User: The target is an XRE family transcriptional regulator from Campylobacter: MQSFKWQISKRLKQAMRERDIDNLTLVRRTDELYSRSHPGHDEDMRAEVYTVLDEYAPNVDIEIFDLVCKILDVKIELGKDA

The starting antibody Fv, with heavy (HC) and light (LC) chains each numbered sequentially: VH: EVQLVESGGGLVQPGGSLRLSCAASGYIYSSDQIHWVRQAPGKGLEWIGGIQLGDGQTIFSPKFKGRFTISADTSKNTAYLQMNSLRAEDTAVYYCARDRGTGIFYYWGQGTLVTVSS VL: DIQMTQSPSSLSASVGDRVTITCRASSSSFPGSVHWYQQKPGKAPKLLIYSAQYLKSGVPSRFSGSRSGTDFTLTISSLQPEDFATYYCQQYSSGITFGQGTKVEIK

Structure prediction before any mutation:
């Protein structure tokens, strides 16, 4: 059985194809949003974005994960009876 | 860019204590983690533990829990490694490294040498 | 904890050689990935490859990484003089562990 992270990463890559967004564009848009709440930010977030997209990377920067989901309009909801 | 500088290494007798510092420069986020990794002479890398700067939560290798503690002072962008009951096998270069929760150590300090001998 | 076993422990190679280093997780159910570091004598490690396959910015394209199940591979397609170093793999799951290292020496 593939992990939740694996399934979410596959869905995010599908959303990128649907919206015609490539990796570098996603990184750029993530950096832009991240910089709004982190005004001293001067690092590119490529590795953080790529680990969100990588189905075999179970550990992520959770803030970057949230931003990627927002950019790609992918909504994740928690079930009540999990 | 983020830079990390370790300090506080030196010569100490067995049974002694030592506190290492890892001072970060550049912009450090509250979600950032500072990790300690050591390397005995001629040996490989060994992870000790880490701390998330914003909330002080720590994680330790089971080998080091109890003798070593990790703390941080976010007003100084500094993490600390407190080492107690030191033994000869604790002789090593001690590095600090930065992680953003991914397990990826992008930035490393230069290391500080701790020598435990009589 | 997941242990990472590197193979070989050392190798001798000439400039221009293709070099392959492997890193194997102790559990076939290992859920994570590995990162690769290069270390030269007297220096701190530096990141080469993260999440098995992605090059850190500035790392030459002769370095590559791949995975097959829980076996991870670092390849240097044409060894250069500056590549003689010790290489470590590193995993992060419930904790962090490094492989024992692979020393690449000049033949």

Advisor: All structures and binding outcomes here are computed predictions, not laboratory measurements.

User: Do HC Y29R, R100W, G101D and Y107L bring about stronger binding than the starting design's?

Advisor: No, predicted binding weakens sharply, and no reliable pose emerges. Originally, HC Tyr29 rests against target Tyr34, His38 and His41, HC Tyr107 against target Glu43, and HC Arg100 forms salt bridges with target Glu48 and Asp61. Removing that positive charge while adding aspartate next door plausibly suits this acidic surface poorly, though no mutation is isolated.

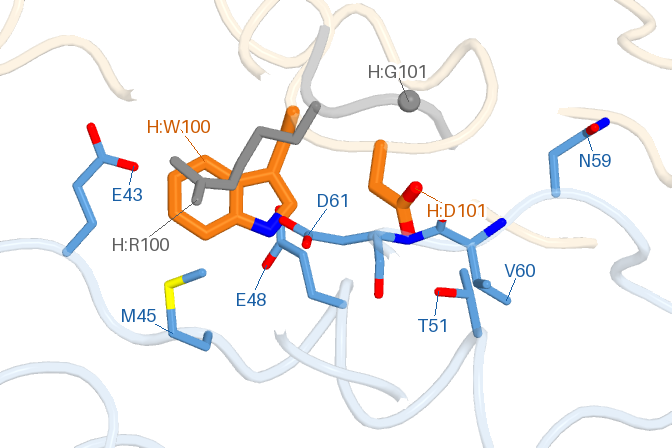
HC R100W and G101D overlaid on the earlier pose near target Glu48 and Asp61, with old side chains gray, new ones orange and target residues blue. Here and below, any dashes link polar atoms that lie close in one sampled model; only those that persist from model to model count as bonds in the text.

User: Judge the HC T102E, LC S51N candidate: does binding drop?

Advisor: Yes, it drops steeply in the prediction, leaving no dependable pose. HC Thr102, in CDR-H3, lies against target Val60, while LC Ser51 only grazes the target. Glutamate may be repelled by nearby target Glu48 and Asp61.

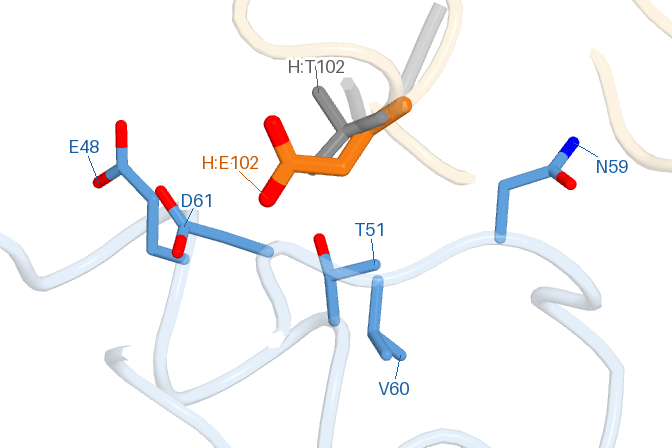
HC T102E with target Glu48, Val60 and Asp61.

User: Can you tell me whether HC S31N with LC S29N and P31N damages the interface?

Advisor: No, it likely benefits binding, and this candidate becomes the incumbent. HC Asn31, in CDR-H1, hydrogen-bonds to target Asp61, where serine had no lasting contact. HC Tyr29 gains bonds to the backbone of target Asp42 and Glu43, although HC Arg98 loses its salt bridge to Glu43. Both LC asparagines make little or no contact, so the HC amide is a plausible but unproven contributor.

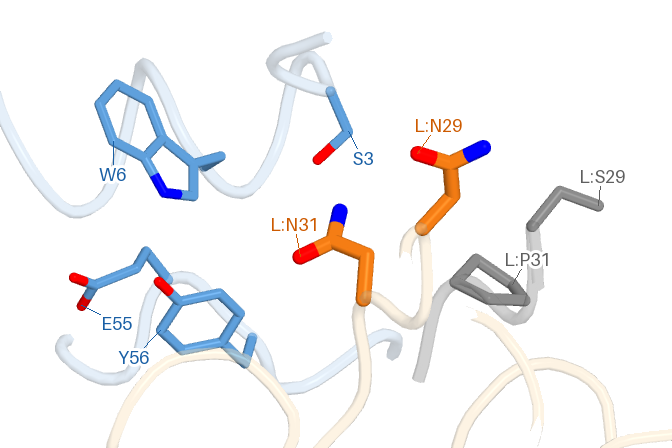
LC P31N and S29N with target Ser3, Glu55 and Tyr56.

User: What verdict would you give HC R100G and I104T with LC N31Q and Y92W?

Advisor: Very unfavourable; predicted binding falls far, with no trustworthy pose. Glycine cannot replace HC Arg100's salt bridges to target Glu43 and Glu48, and tryptophan may not reproduce LC Tyr92's fit against target Pro58 and Asn59. The other replaced residues make only glancing contact.

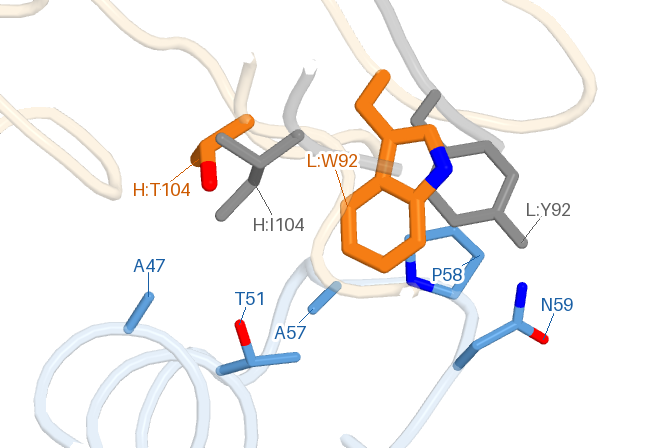
LC Y92W and HC I104T with target Ala47, Thr51, Pro58 and Asn59.

User: Do HC Y27F and T102H with LC N31W bring stronger binding than the incumbent's?

Advisor: No, modelled binding weakens. HC Phe27 keeps tyrosine's contacts with target Gly40 and His41 but loses His38. HC His102 extends to target Val60 and Asp61, and LC Trp31 settles against target Trp6 and Tyr56. Despite this added contact, HC Tyr29 loses its bond to the target's Asp42 backbone, so the larger rings may disturb the fit elsewhere.

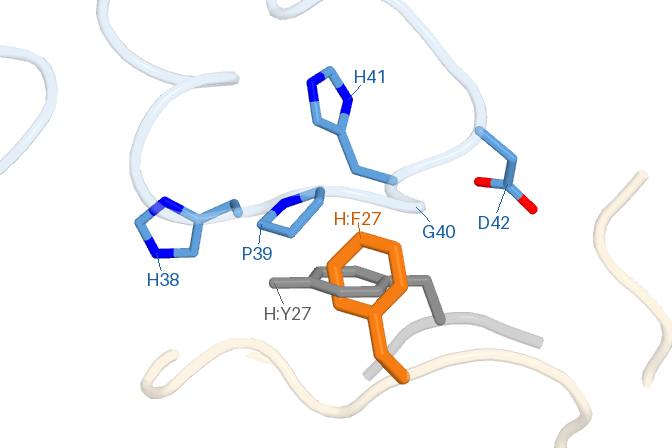
HC Y27F with target His38, Gly40 and His41.

User: Judge HC N31L with LC N31R: does binding drop?

Advisor: Yes, it is predicted to drop. Leucine's side chain cannot hydrogen-bond, so the link from HC position 31 to target Asp61 disappears, and HC Tyr29 slips off target Tyr34 and His41. LC Arg31 remains peripheral, with no salt bridge to compensate.

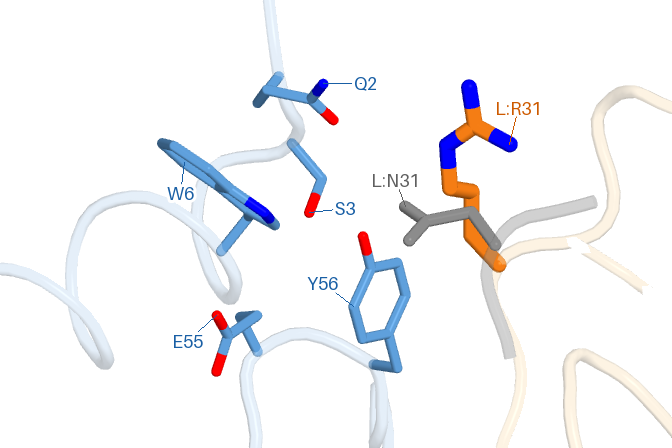
LC N31R with target Gln2, Glu55 and Tyr56.

User: Do HC S30W and G101L with LC Y50T and S51T damage the interface?

Advisor: Yes, binding likely suffers badly. The framework residue LC Tyr50 covers target Ala47 and Tyr50, which the shorter threonine hardly reaches. LC Thr51 still touches target Asp54 but lacks serine's hydrogen bond. The bulky HC replacements gain no firm contact in return.

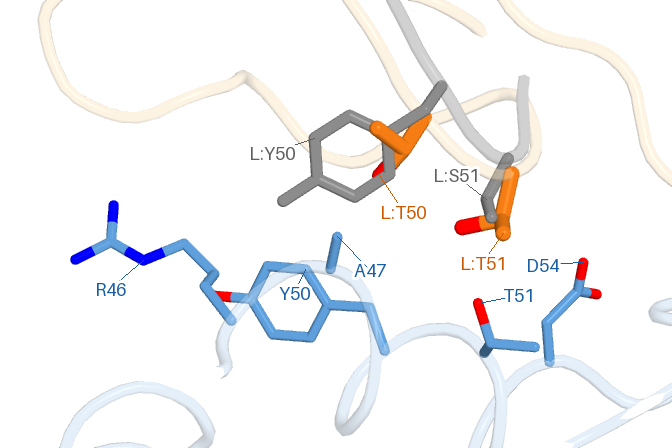
LC S51T and Y50T with target Ala47, Tyr50 and Asp54.

User: What is your verdict on HC Y29F and N31S with LC Q53K?

Advisor: Unfavourable; computed binding goes down. Without the hydroxyl, HC Phe29 loses tyrosine's bonds to target Asp42 and Glu43 and rests only on His38. HC Ser31 gives up the bond to target Asp61, while LC position 53 stays out of contact. The polar links from CDR-H1 appear to matter.

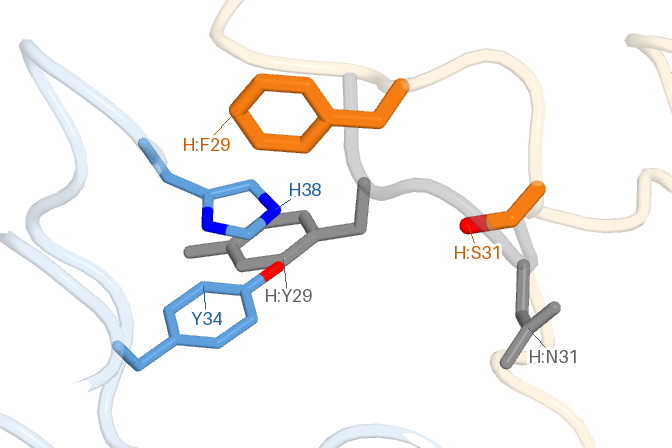
HC Y29F and N31S with target Tyr34 and His38, the old binder overlaid on the new pose.

User: Do HC R100G and Y107I with LC N31D and Y54F strengthen binding?

Advisor: No, predicted binding weakens greatly, and the pose becomes uncertain. HC Arg100's salt bridges go, as does the tyrosine at HC 107 that hydrogen-bonds to target Glu43. LC Asp31 adds negative charge near target Glu55. Every candidate lacking Arg100 so far fares badly, though always alongside other mutations.

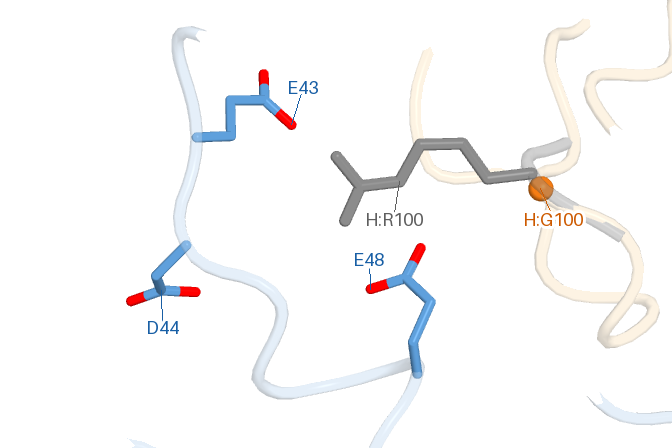
HC R100G overlaid on the earlier pose, with target Glu43, Asp44 and Glu48.

User: Judge HC Y27Q with Y29I: does binding drop?

Advisor: Yes, it drops in the model. HC Gln27 keeps only target His41 from the loop its tyrosine covered. HC Ile29 merely brushes the target, losing the packing on Tyr34, His41 and Met45 and the hydrogen bonds. This patch seems to prefer broad rings with polar tips.

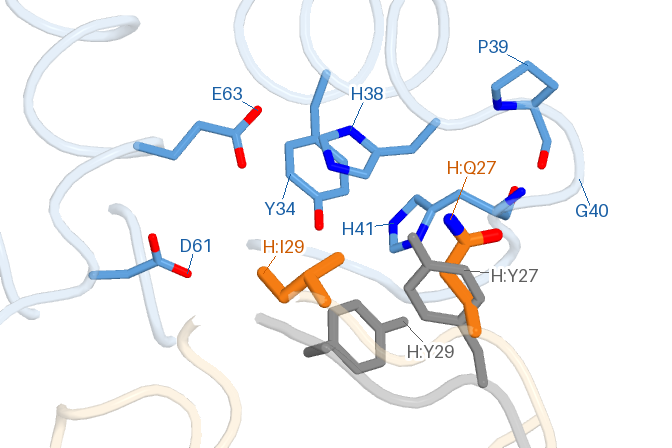
HC Y27Q and Y29I with target Tyr34, His38, Gly40 and His41.

User: Would HC Y27R, Y29V, S30G and Y106W damage the interface?

Advisor: Yes, binding likely suffers severely. None of the new CDR-H1 residues holds a contact, so the tyrosines' grip around target His41 is gone. HC Trp106 simply keeps tyrosine's contact with target Ala47, which points to CDR-H1 as the likelier cause.

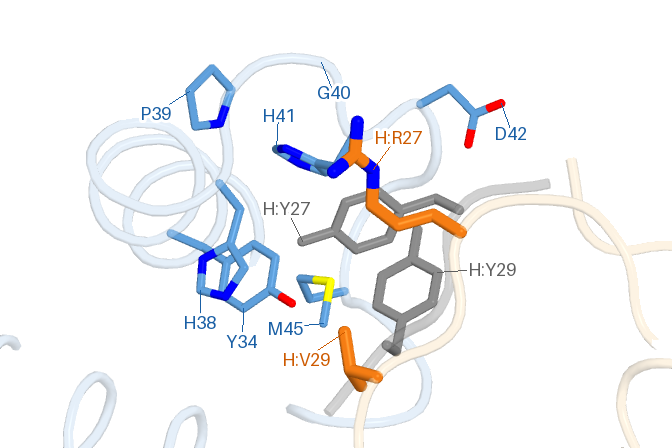
HC Y29V and Y27R with target Tyr34, His38 and His41.

User: What verdict would you give HC Y29S and N31K with LC N31P?

Advisor: Unfavourable; expected binding goes down. HC Lys31 replaces a hydrogen bond with salt bridges to target Asp61 and Glu63, but HC Ser29 loses all of tyrosine's contacts, and LC Pro31 stays marginal. The charge pairing apparently cannot make up for the missing ring.

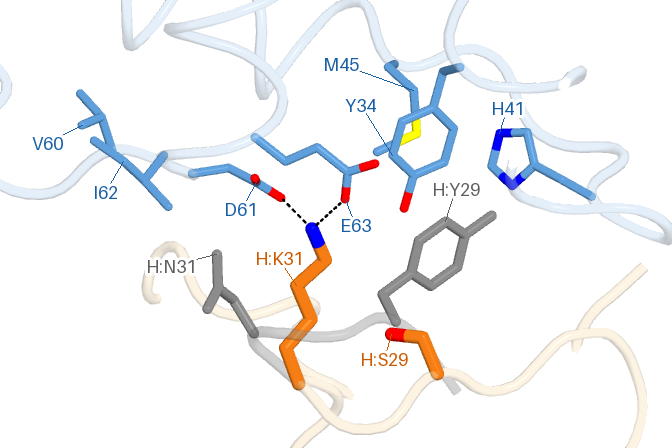
HC Y29S and N31K with target Tyr34, His41, Asp61 and Glu63.

User: Do HC G54S and Y106Q bring stronger binding than the incumbent's?

Advisor: Yes, stronger binding is predicted, making this the new incumbent. The contacts don't explain why: HC position 54, in CDR-H2, stays off the target, and HC Gln106 only skims target Ala47 and Glu48, where tyrosine pressed against Ala47.

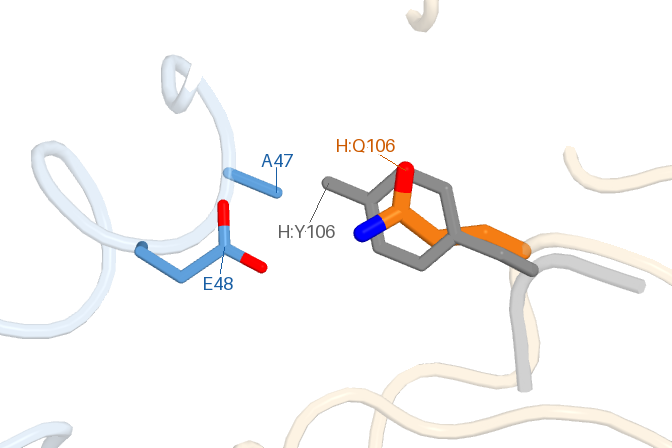
HC Y106Q with target Ala47 and Glu48.

User: Judge HC Q52K with LC S93Y: does binding drop?

Advisor: No, predicted binding holds about steady, and the incumbent stays. Neither new side chain engages the target. Elsewhere, HC Gln106 gains a hydrogen bond to target Glu48 while LC Tyr92 loses one to target Asn59, changes that may offset each other.

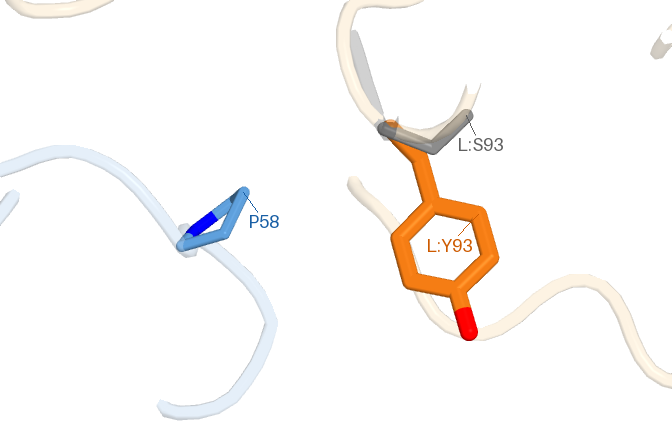
LC S93Y with target Pro58.

User: Can you tell me whether HC D32I with LC S51H, Q53S and S93Y damages the interface?

Advisor: No, it likely benefits binding, and the candidate takes over as incumbent. In CDR-L2, LC Ser51 contacted just target Asp54; histidine hydrogen-bonds to Thr51 and lies across Thr51, Asp54 and Ala57. HC Tyr29 also shifts its hydrogen bonding to target His41. Histidine is the only new residue in steady contact, but removing HC Asp32's negative charge could also help against an acidic target.

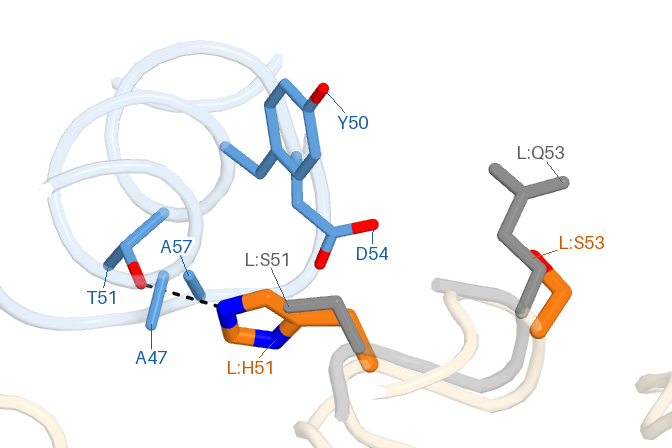
LC S51H and Q53S with target Thr51, Asp54 and Ala57.

User: What is your verdict on HC Y27T and Y107K with LC G32N?

Advisor: Strongly unfavourable; modelled binding plunges. HC Lys107 gains a salt bridge to target Asp42, and LC Asn32 a backbone bond to target Tyr56. However, HC Thr27 loses the target's His38–His41 loop, and HC Tyr29 comes away from His41. Those losses probably outweigh the gains.

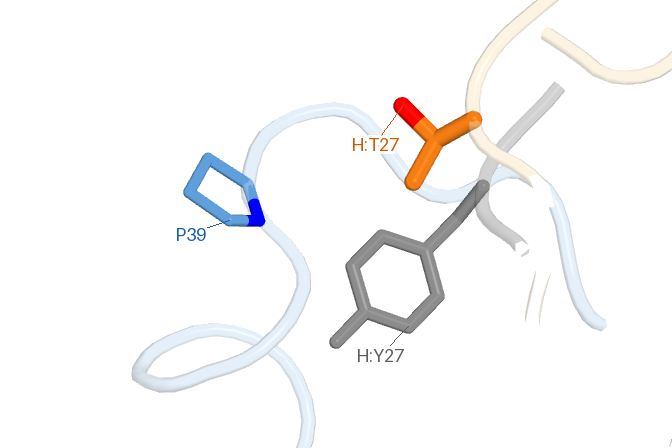
HC Y27T with target Pro39, the old binder overlaid on the new pose.

User: Do HC Y29N and N31H with LC Y50F and H51R strengthen binding?

Advisor: No, predicted binding weakens drastically, with no credible pose. Every replaced residue is an established contact: HC Tyr29 with target His41, HC Asn31 with target Asp61, and LC Tyr50 and His51 with the target's Ala47–Thr51 helix. Their individual effects cannot be separated.

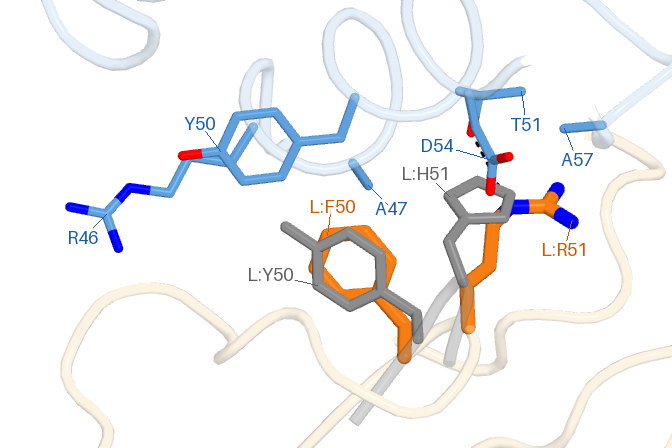
LC H51R and Y50F with target Ala47, Tyr50, Thr51 and Asp54.

User: Judge HC Y29F with LC S33N, Y54L and Y92L: does binding drop?

Advisor: Yes, computed binding drops heavily. HC Phe29 loses the bond to target His41, LC Leu92 loses the bond to target Asn59, and HC Arg100's salt bridge to target Glu48 breaks. LC Leu54 still meets target Tyr50, and LC Asn33 bonds to target Asp54, but hydrophobic substitutes seem inadequate where tyrosines make hydrogen bonds.

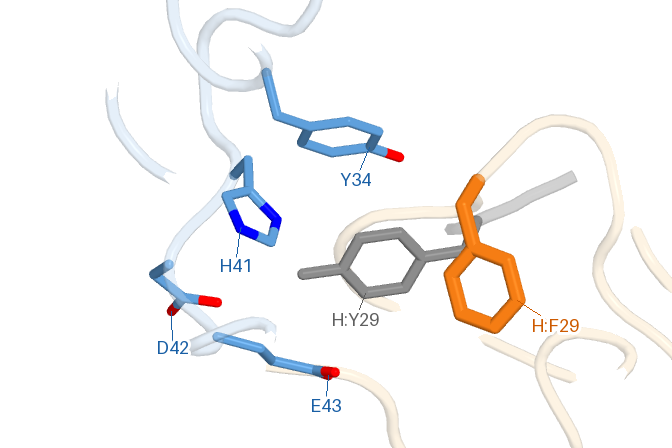
HC Y29F with target Tyr34, His41, Asp42 and Glu43.

User: Which design is best overall, and what does this target want?

Advisor: The incumbent carries HC S31N, D32I, G54S and Y106Q with LC S29N, P31N, S51H, Q53S and S93Y. It is predicted to bind far better than the start, with a confidently modelled interface: VH: EVQLVESGGGLVQPGGSLRLSCAASGYIYSNIQIHWVRQAPGKGLEWIGGIQLSDGQTIFSPKFKGRFTISADTSKNTAYLQMNSLRAEDTAVYYCARDRGTGIFQYWGQGTLVTVSS VL: DIQMTQSPSSLSASVGDRVTITCRASSSNFNGSVHWYQQKPGKAPKLLIYHASYLKSGVPSRFSGSRSGTDFTLTISSLQPEDFATYYCQQYYSGITFGQGTKVEIK

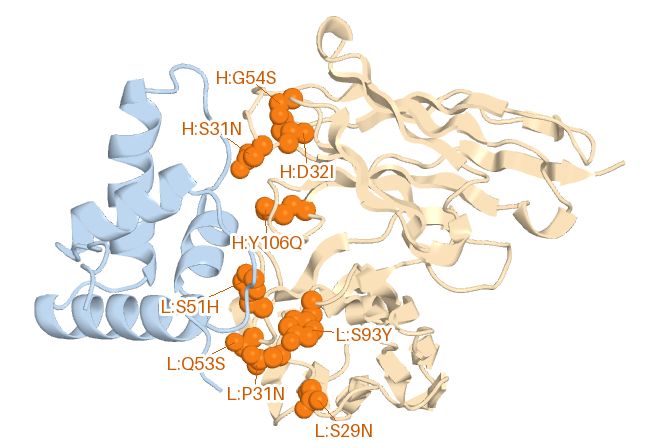
The final complex, target pale blue and binder pale orange, with side chains that differ from the start as orange spheres.

The predictions favor tyrosines at HC 27 and 29 against target Tyr34 and the His38–His41 loop. They favor positive charge at HC Arg98 and Arg100 facing target Glu43 and Glu48, with hydrogen-bonding amides at HC 31 and 106 for target Asp61 and Glu48. On the LC, they favor Tyr50 and Tyr54 against target Tyr50, a polar ring at position 51 spanning target Thr51 to Ala57, and Tyr92 at target Pro58 and Asn59.

They disfavor replacing HC Tyr29, even with phenylalanine, shrinking HC Tyr27, removing HC Arg100, or adding acidic residues to CDR-H3. Since the mutations come in groups, these preferences are inferences, but new salt bridges or extra bulk repeatedly fail to compensate for lost tyrosine contacts.